Scientist: The target is a VRR-NUC domain-containing protein: MSFRRAAKVDDNQKQVVALFRKHGWYVLIISQLKNCCDIIVSKRGVTIAIEIKDGKKPPSGRKLSEGELKFKSEWQGLYELVVCDEDVININNKSFEK

The starting binder is a nanobody: QVQLVESGGGLVQAGDSLRLSCAASGRTFNVIFDGWFRQALGKEREFVAVIMSKGGSTYYTDSVKGRFTISRDNAKNTVYLQMNSLKPEDTAVYYCARLQPRGPGSSSQYNSEFYWGQGTQVTVSS

Predicted starting complex, target first:
């Protein structure tokens, strides 16, 4: 029986980070800051604040906290919620569409 | 381009205080945030504190909350990190960072980039 790790969120973040980097994004991890987003990604002049939530949770479990909403309001830029790898692919594709 | 220069690092003992400064020079545009990061030997760079330009909200990692204070002096284009009650675990190279547009324009968020300082060493002995 595998040991269930307390780092479930960390594993999902690692996968999302690796996928953004694979697609050429610079990734800055800020998830250690309470109430911020989890990462900031930048590529070809496009900068996006990314919140990573567990895609296995219902929609209510993927909502932004009060503190995260405050950060989002002050960010004033592109902000995306990522719950799965497809979200990363979609973000990459739409960021450079004409 | 903006250049960031850190100062104020050094060797201190546990319980001491230090104040780091990050002076920005060069072209400044709609700054989004300033922050302090640290990198301990053999580890990835991690955020310590961030201050948002809009609203002025501050954010801290748990290990420094209540001990460190980030602040900004817009007139001097300088960001500070007041570090109190220092612990050996705080030993690292501290970098300031700024997120701002590469140049002027109405789409500053799309053209923003991080700028980093060269770093200042903080060493806390037990």
């Amino acid at each position: 029986m595998s040991f269930r790790r307390a780092a479930k969120v960390d594993d999902n973040q690692k996968q999302v980070v690796a996928l953004f980097r694979k697609h050429g994004w610079y990734v800055l991890i800020i998830s250690q800051l309470k109430n911020c987003c989890d990462i900031i990604v930048s590529k070809r002049g496009v900068t996006i604040a990314i919140e990573i939530k567990d895609g296995k949770k219902p929609p209510s479990g993927r909502k932004l906290s009060e503190g995260e909403l405050k950060f989002k309001s002050e960010w004033q830029g592109l902000y995306e919620l990522v719950v799965c790898d497809e979200d990363v692919i979609n973000i990459n594709n739409k960021s450079f569409e004409k | 381009q903006v250049q960031l220069v850190e100062s104020g690092g050094g060797l201190v003992q546990a319980g001491d205080s230090l104040r780091l400064s990050c002076a920005a020079s060069g072209r400044t545009f709609n700054v989004i945030f300033d922050g302090w990061f640290r990198q301990a030997l053999g580890k990835e760079r991690e955020f310590v504190a961030v201050i948002m330009s809009k609203g002025g909200s501050t954010y801290y990692t748990d290990s420094v909350k209540g001990r460190f204070t980030i602040s900004r002096d817009n007139a001097k284009n300088t960001v500070y990190l007041q570090m109190n009650s220092l612990k050996p675990e705080d030993t690292a190279v501290y970098y300031c960072a700024r997120l701002q547009p590469r140049g002027p324009g109405s789409s500053s968020q799309y053209n923003s980039e991080f700028y980093w300082g060269q770093g200042t060493q903080v060493t806390v002995s037990s």

How does it sit?

Colleague: All structures and binding effects here come from computed models, not measurements. With each chain numbered sequentially, binder framework residues F37, F47 and W116 lie against target L28. CDR1 meets target I40 and W75, CDR2 covers target L33, F71 and E74, and CDR3 hydrogen-bonds along target G45 to T47.

Scientist: True or false: Y59S, in CDR2, weakens binding.

Colleague: True, it is predicted to. Binder Y59 rests against target L33, N35, C36 and F71. Serine keeps only L33 of these, and its new hydrogen bond to the target K34 backbone apparently cannot make up for the ring.

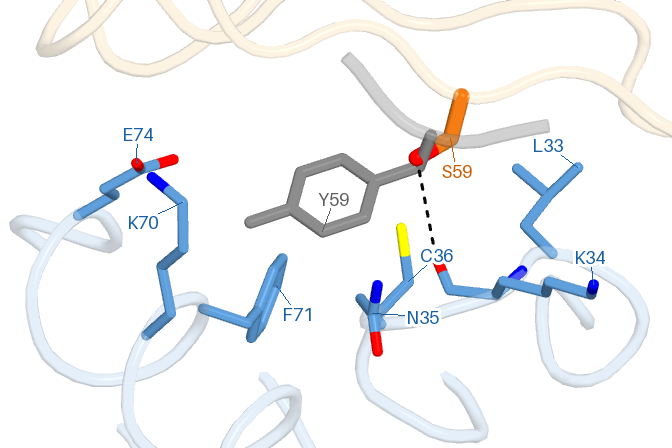
Y59S near target L33, K34 and F71, with the old side chain gray, the new one orange and target residues blue. These views use one predicted model apiece and draw its polar contacts as dashes; only those that persist from model to model count as bonds in the text.

Scientist: What does Y59P do to affinity?

Colleague: It lowers predicted affinity, and no reliable pose emerges. Proline lacks tyrosine's reach toward target F71 and constrains the backbone; either could matter.

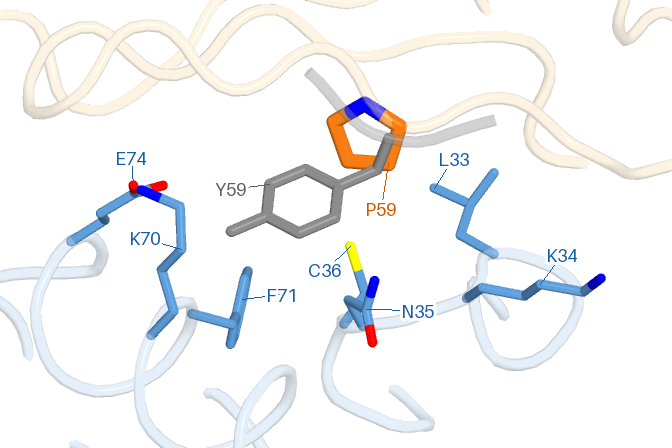
Y59P near target L33, N35, C36 and F71.

Scientist: Does K54R+G55H, in CDR2, undermine the current lead?

Colleague: Yes, modelled binding weakens. Binder K54 touches target Q76, while binder G55 grazes target E74. Larger side chains might crowd this turn, but the new pose is uncertain and neither replacement can be blamed alone.

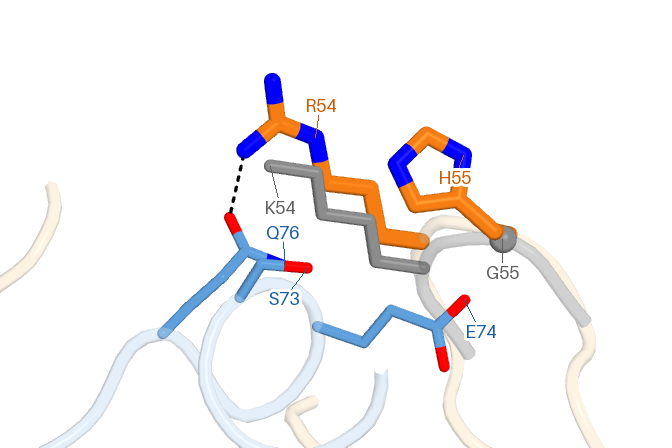
K54R+G55H near target S73, E74 and Q76.

Scientist: Is binding lost with F114N, in CDR3?

Colleague: Yes, predicted binding falls sharply, with no dependable pose. Binder F114 covers target L28 and I40, nonpolar strand residues that a small polar amide probably suits poorly.

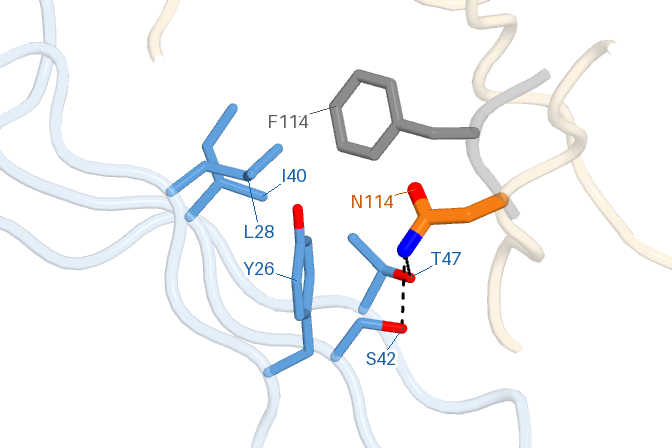
F114N near target L28, I40 and T47.

Scientist: What happens if we go with V50Y, in CDR2?

Colleague: Binding is expected to weaken. Binder V50 sits against target L33, where tyrosine may be too bulky, though the variant cannot be placed with confidence.

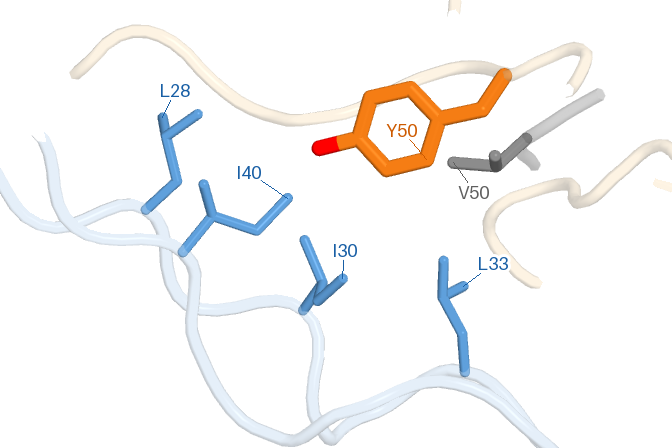
V50Y near target L28, I30 and L33.

Scientist: True or false: Y59T makes a weaker binder.

Colleague: True, much weaker by prediction, and its pose is unresolved. Threonine probably cannot span target L33 to F71 as the ring does. The contacts don't explain why it fares worse than serine.

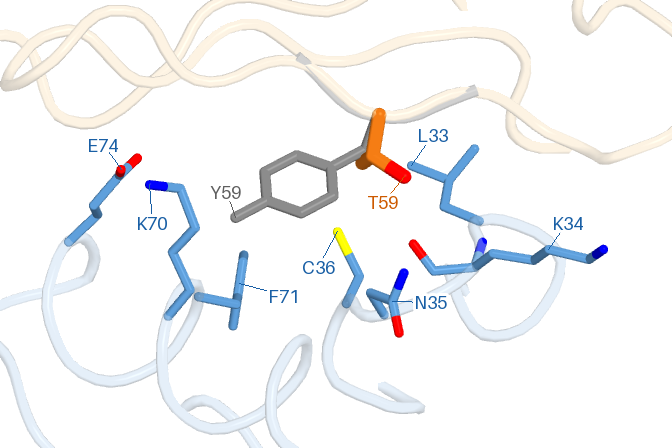
Y59T laid onto the earlier design's pose, near target L33, C36 and F71.

Scientist: What does S112T, in CDR3, do to affinity?

Colleague: It raises predicted affinity, making this the current lead. Both residues make a backbone hydrogen bond to target T47. Threonine's branching may steady the local conformation, but the contacts show no clear gain; binder F47 even loses target I29, and binder W116 loses target L28.

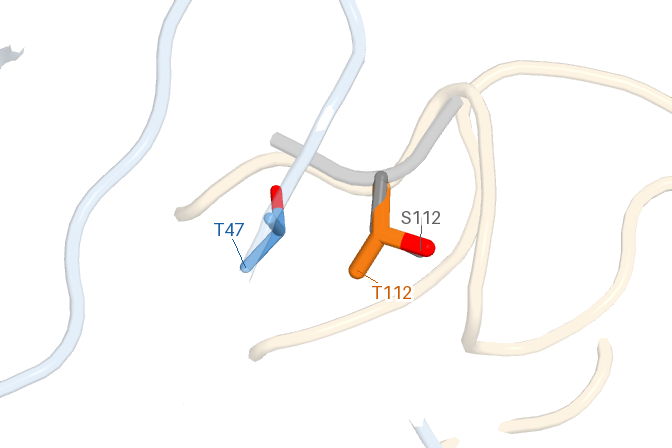
S112T beside target T47.

Scientist: Does G55P undermine that lead?

Colleague: Yes, computed binding declines. Proline presses closer to target E74, and binder S57 and Y59 gain hydrogen bonds, but binder K54 loses target Q76. The turn may need glycine's flexibility more than extra contacts.

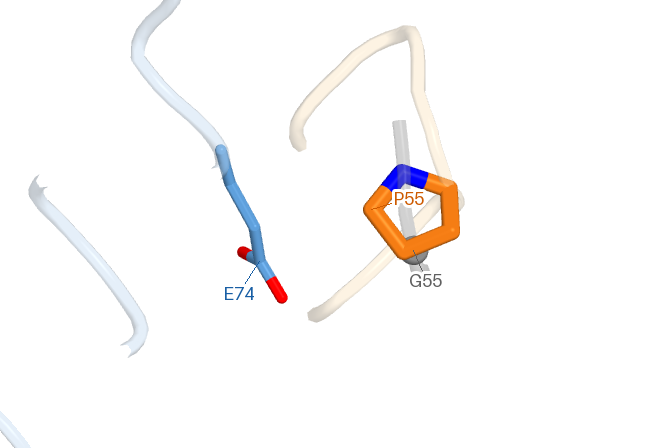
G55P beside target E74.

Scientist: Is binding lost with Y110H, in CDR3?

Colleague: No, it is predicted to hold. Either ring only brushes target G45 in these models, so little seems at stake. The current lead keeps tyrosine.

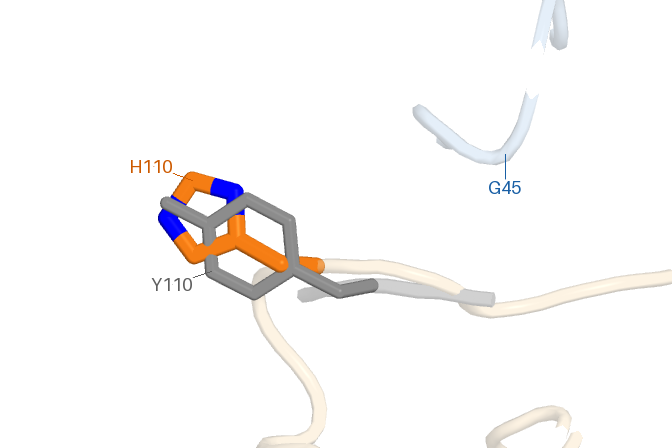
Y110H near target G45.

Scientist: What happens with V50L+G55P?

Colleague: Predicted binding gets far weaker, leaving no trustworthy pose. G55P alone costs less, suggesting that leucine adds to the damage, perhaps by crowding the spot where valine meets target L33.

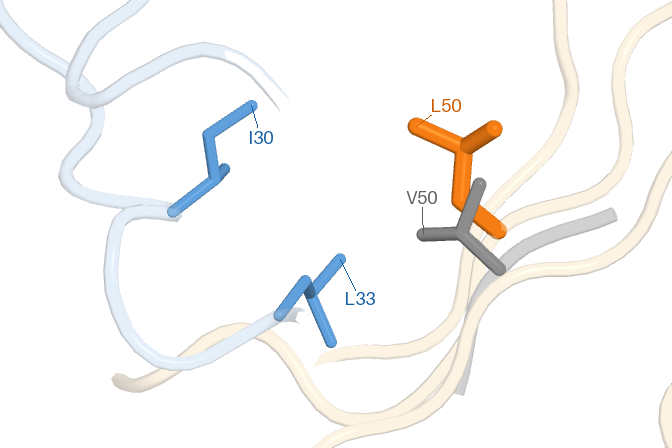
V50L near target I30 and L33.

Scientist: True or false: N111Y, in CDR3, weakens binding.

Colleague: True, according to the prediction. Binder N111 and target G45 share a hydrogen bond between their backbones, whereas tyrosine hardly touches that glycine. Binder Q109 also loses target G77, and binder Y59 loses target L33, so the bulky ring may shift the fit.

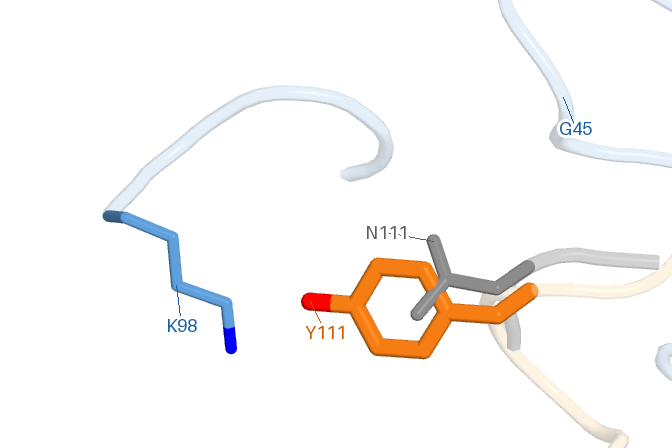
N111Y near target G45 and K98, with the old binder laid onto the new pose.

Scientist: What does M52L, in CDR2, do to affinity?

Colleague: Modelled affinity rises, and M52L joins S112T in the current lead. Leucine keeps methionine's contacts with target F71, E74 and W75, and its less flexible side chain may fit this largely aromatic patch better. Binder I32 also gains target Q76, and binder K54 hydrogen-bonds to the target S73 backbone.

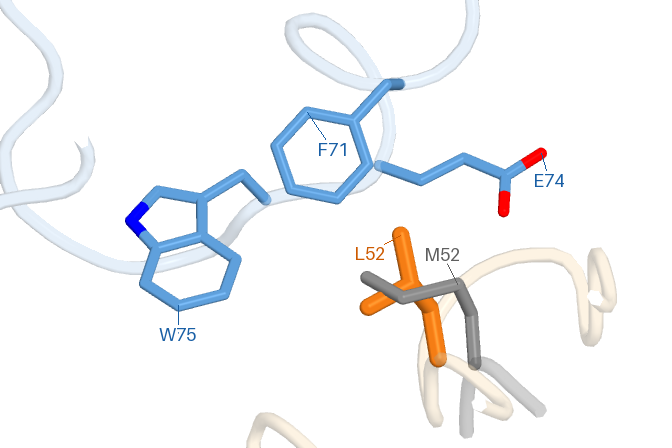
M52L beside target F71, E74 and W75.

Scientist: Does F33M+K54H, spanning CDR1 and CDR2, undermine the current lead?

Colleague: No, predicted binding improves, and both replacements carry forward. Methionine keeps target W75 but gives up phenylalanine's contacts with target I30 and I40. Histidine keeps target E74 and Q76 but drops the bond to target S73. These losses don't explain the gain, and this trial cannot divide the credit.

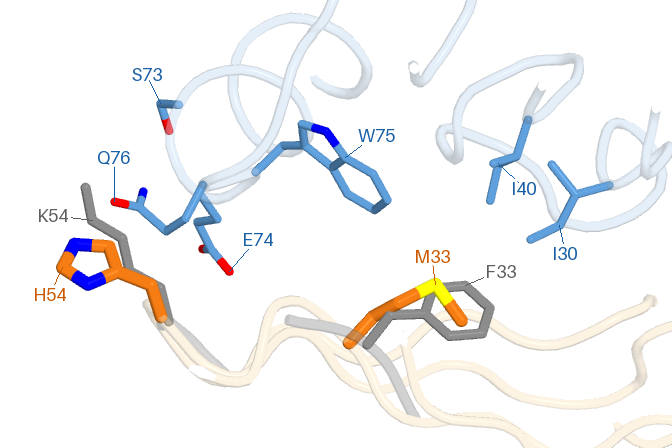
F33M+K54H near target I30, I40, E74, W75 and Q76.

Scientist: Is binding lost with Y110E?

Colleague: No, it is preserved in the prediction, and the current lead stays. Binder Y110 now leans on target L78, while glutamate merely skims target G45. That ring contact seems dispensable.

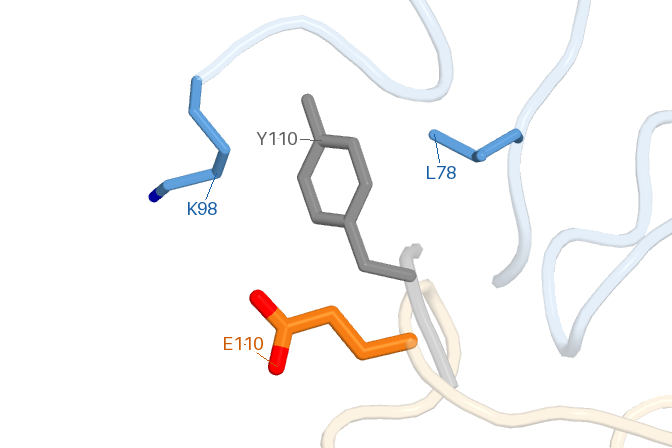
Y110E near target L78 and K98.

Scientist: What happens if we go with Y59F?

Colleague: Computed binding is roughly unchanged, so tyrosine stays. Phenylalanine covers the same target residues: L33, N35, C36 and F71. Alongside the serine, proline and threonine trials, this suggests the ring matters and its hydroxyl is optional.

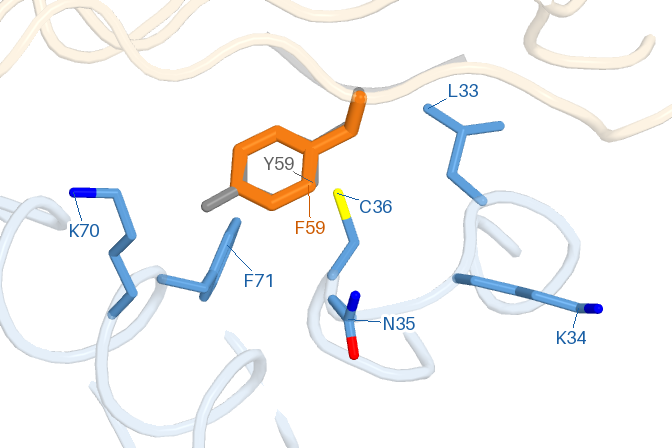
Y59F beside target L33, N35, C36 and F71.

Scientist: True or false: F29S, in CDR1, weakens binding.

Colleague: False; predicted binding barely shifts, and the replacement is not kept. Neither side chain touches the target consistently, which probably explains the tolerance.

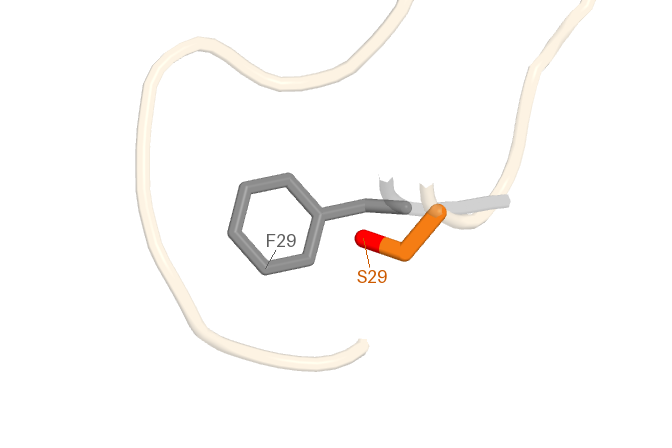
F29S, with no target residue close enough to draw.

Scientist: What does H54K+Y110E do to affinity?

Colleague: Predicted affinity holds steady, and the current lead stands. Lysine regains the hydrogen bond to the target S73 backbone, while glutamate gives up target L78. Since Y110E alone is also neutral, lysine and histidine look interchangeable, pointing indirectly to F33M as the source of the earlier pair's gain.

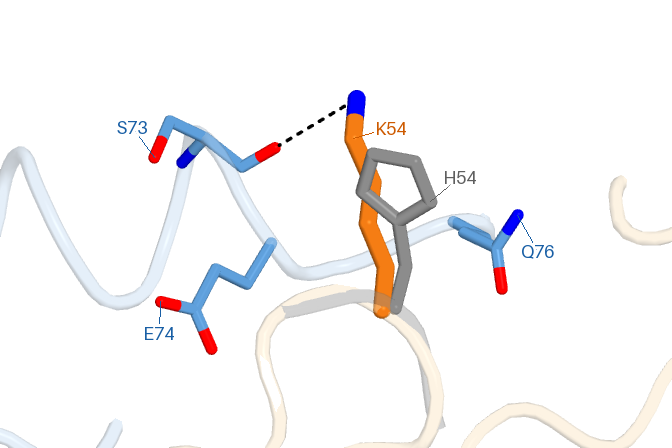
H54K near target S73, E74 and Q76.

Scientist: Does S108N, in CDR3, undermine the current lead?

Colleague: No, it keeps pace in modelled binding, without displacing it. Serine has no consistent target contact, and asparagine only grazes target Q76 and G77, probably too lightly to matter.

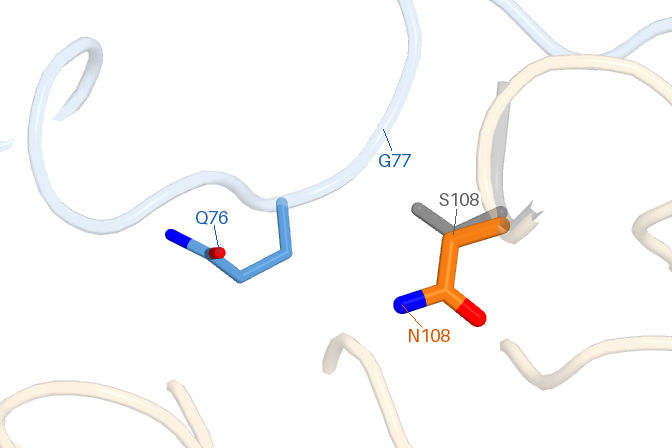
S108N near target Q76 and G77.

Scientist: Which design is best overall?

Colleague: The one carrying F33M+M52L+K54H+S112T, with a confidently modelled interface and far better predicted binding than the start: QVQLVESGGGLVQAGDSLRLSCAASGRTFNVIMDGWFRQALGKEREFVAVILSHGGSTYYTDSVKGRFTISRDNAKNTVYLQMNSLKPEDTAVYYCARLQPRGPGSSSQYNTEFYWGQGTQVTVSS

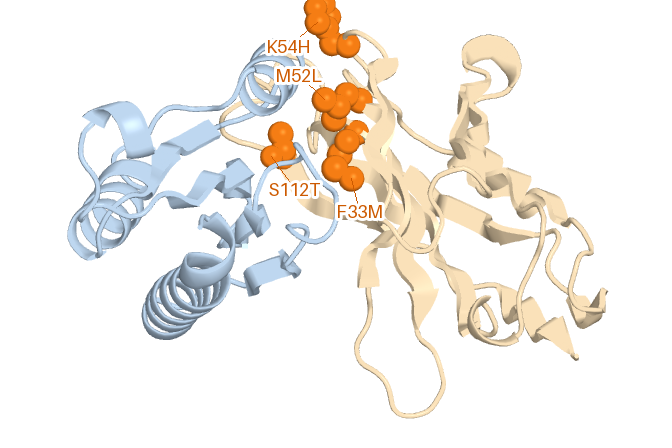
The final complex, with the target pale blue, the binder pale orange and side chains that differ from the start as orange spheres.

Scientist: So what does this target want from a binder?

Colleague: The predictions favor well-fitted nonpolar side chains on its hydrophobic patches. That means an aromatic ring at binder position 59, spanning target L33 to F71, and binder F114 over target L28 and I40. They also favor compact binder V50 against target L33, binder L52 against target F71 and W75, and probably binder M33 beside that tryptophan.

Along target G45 and T47, they favor backbone hydrogen bonding, with binder N111 retained and threonine at 112. Binder position 55 does best as glycine, 54 accepts lysine or histidine, and 29, 108 and 110 tolerate the replacements tried. For predicted binding, avoid removing the binder's rings at 59 and 114, adding bulk at 50 or 111, and stiffening the turn at 55.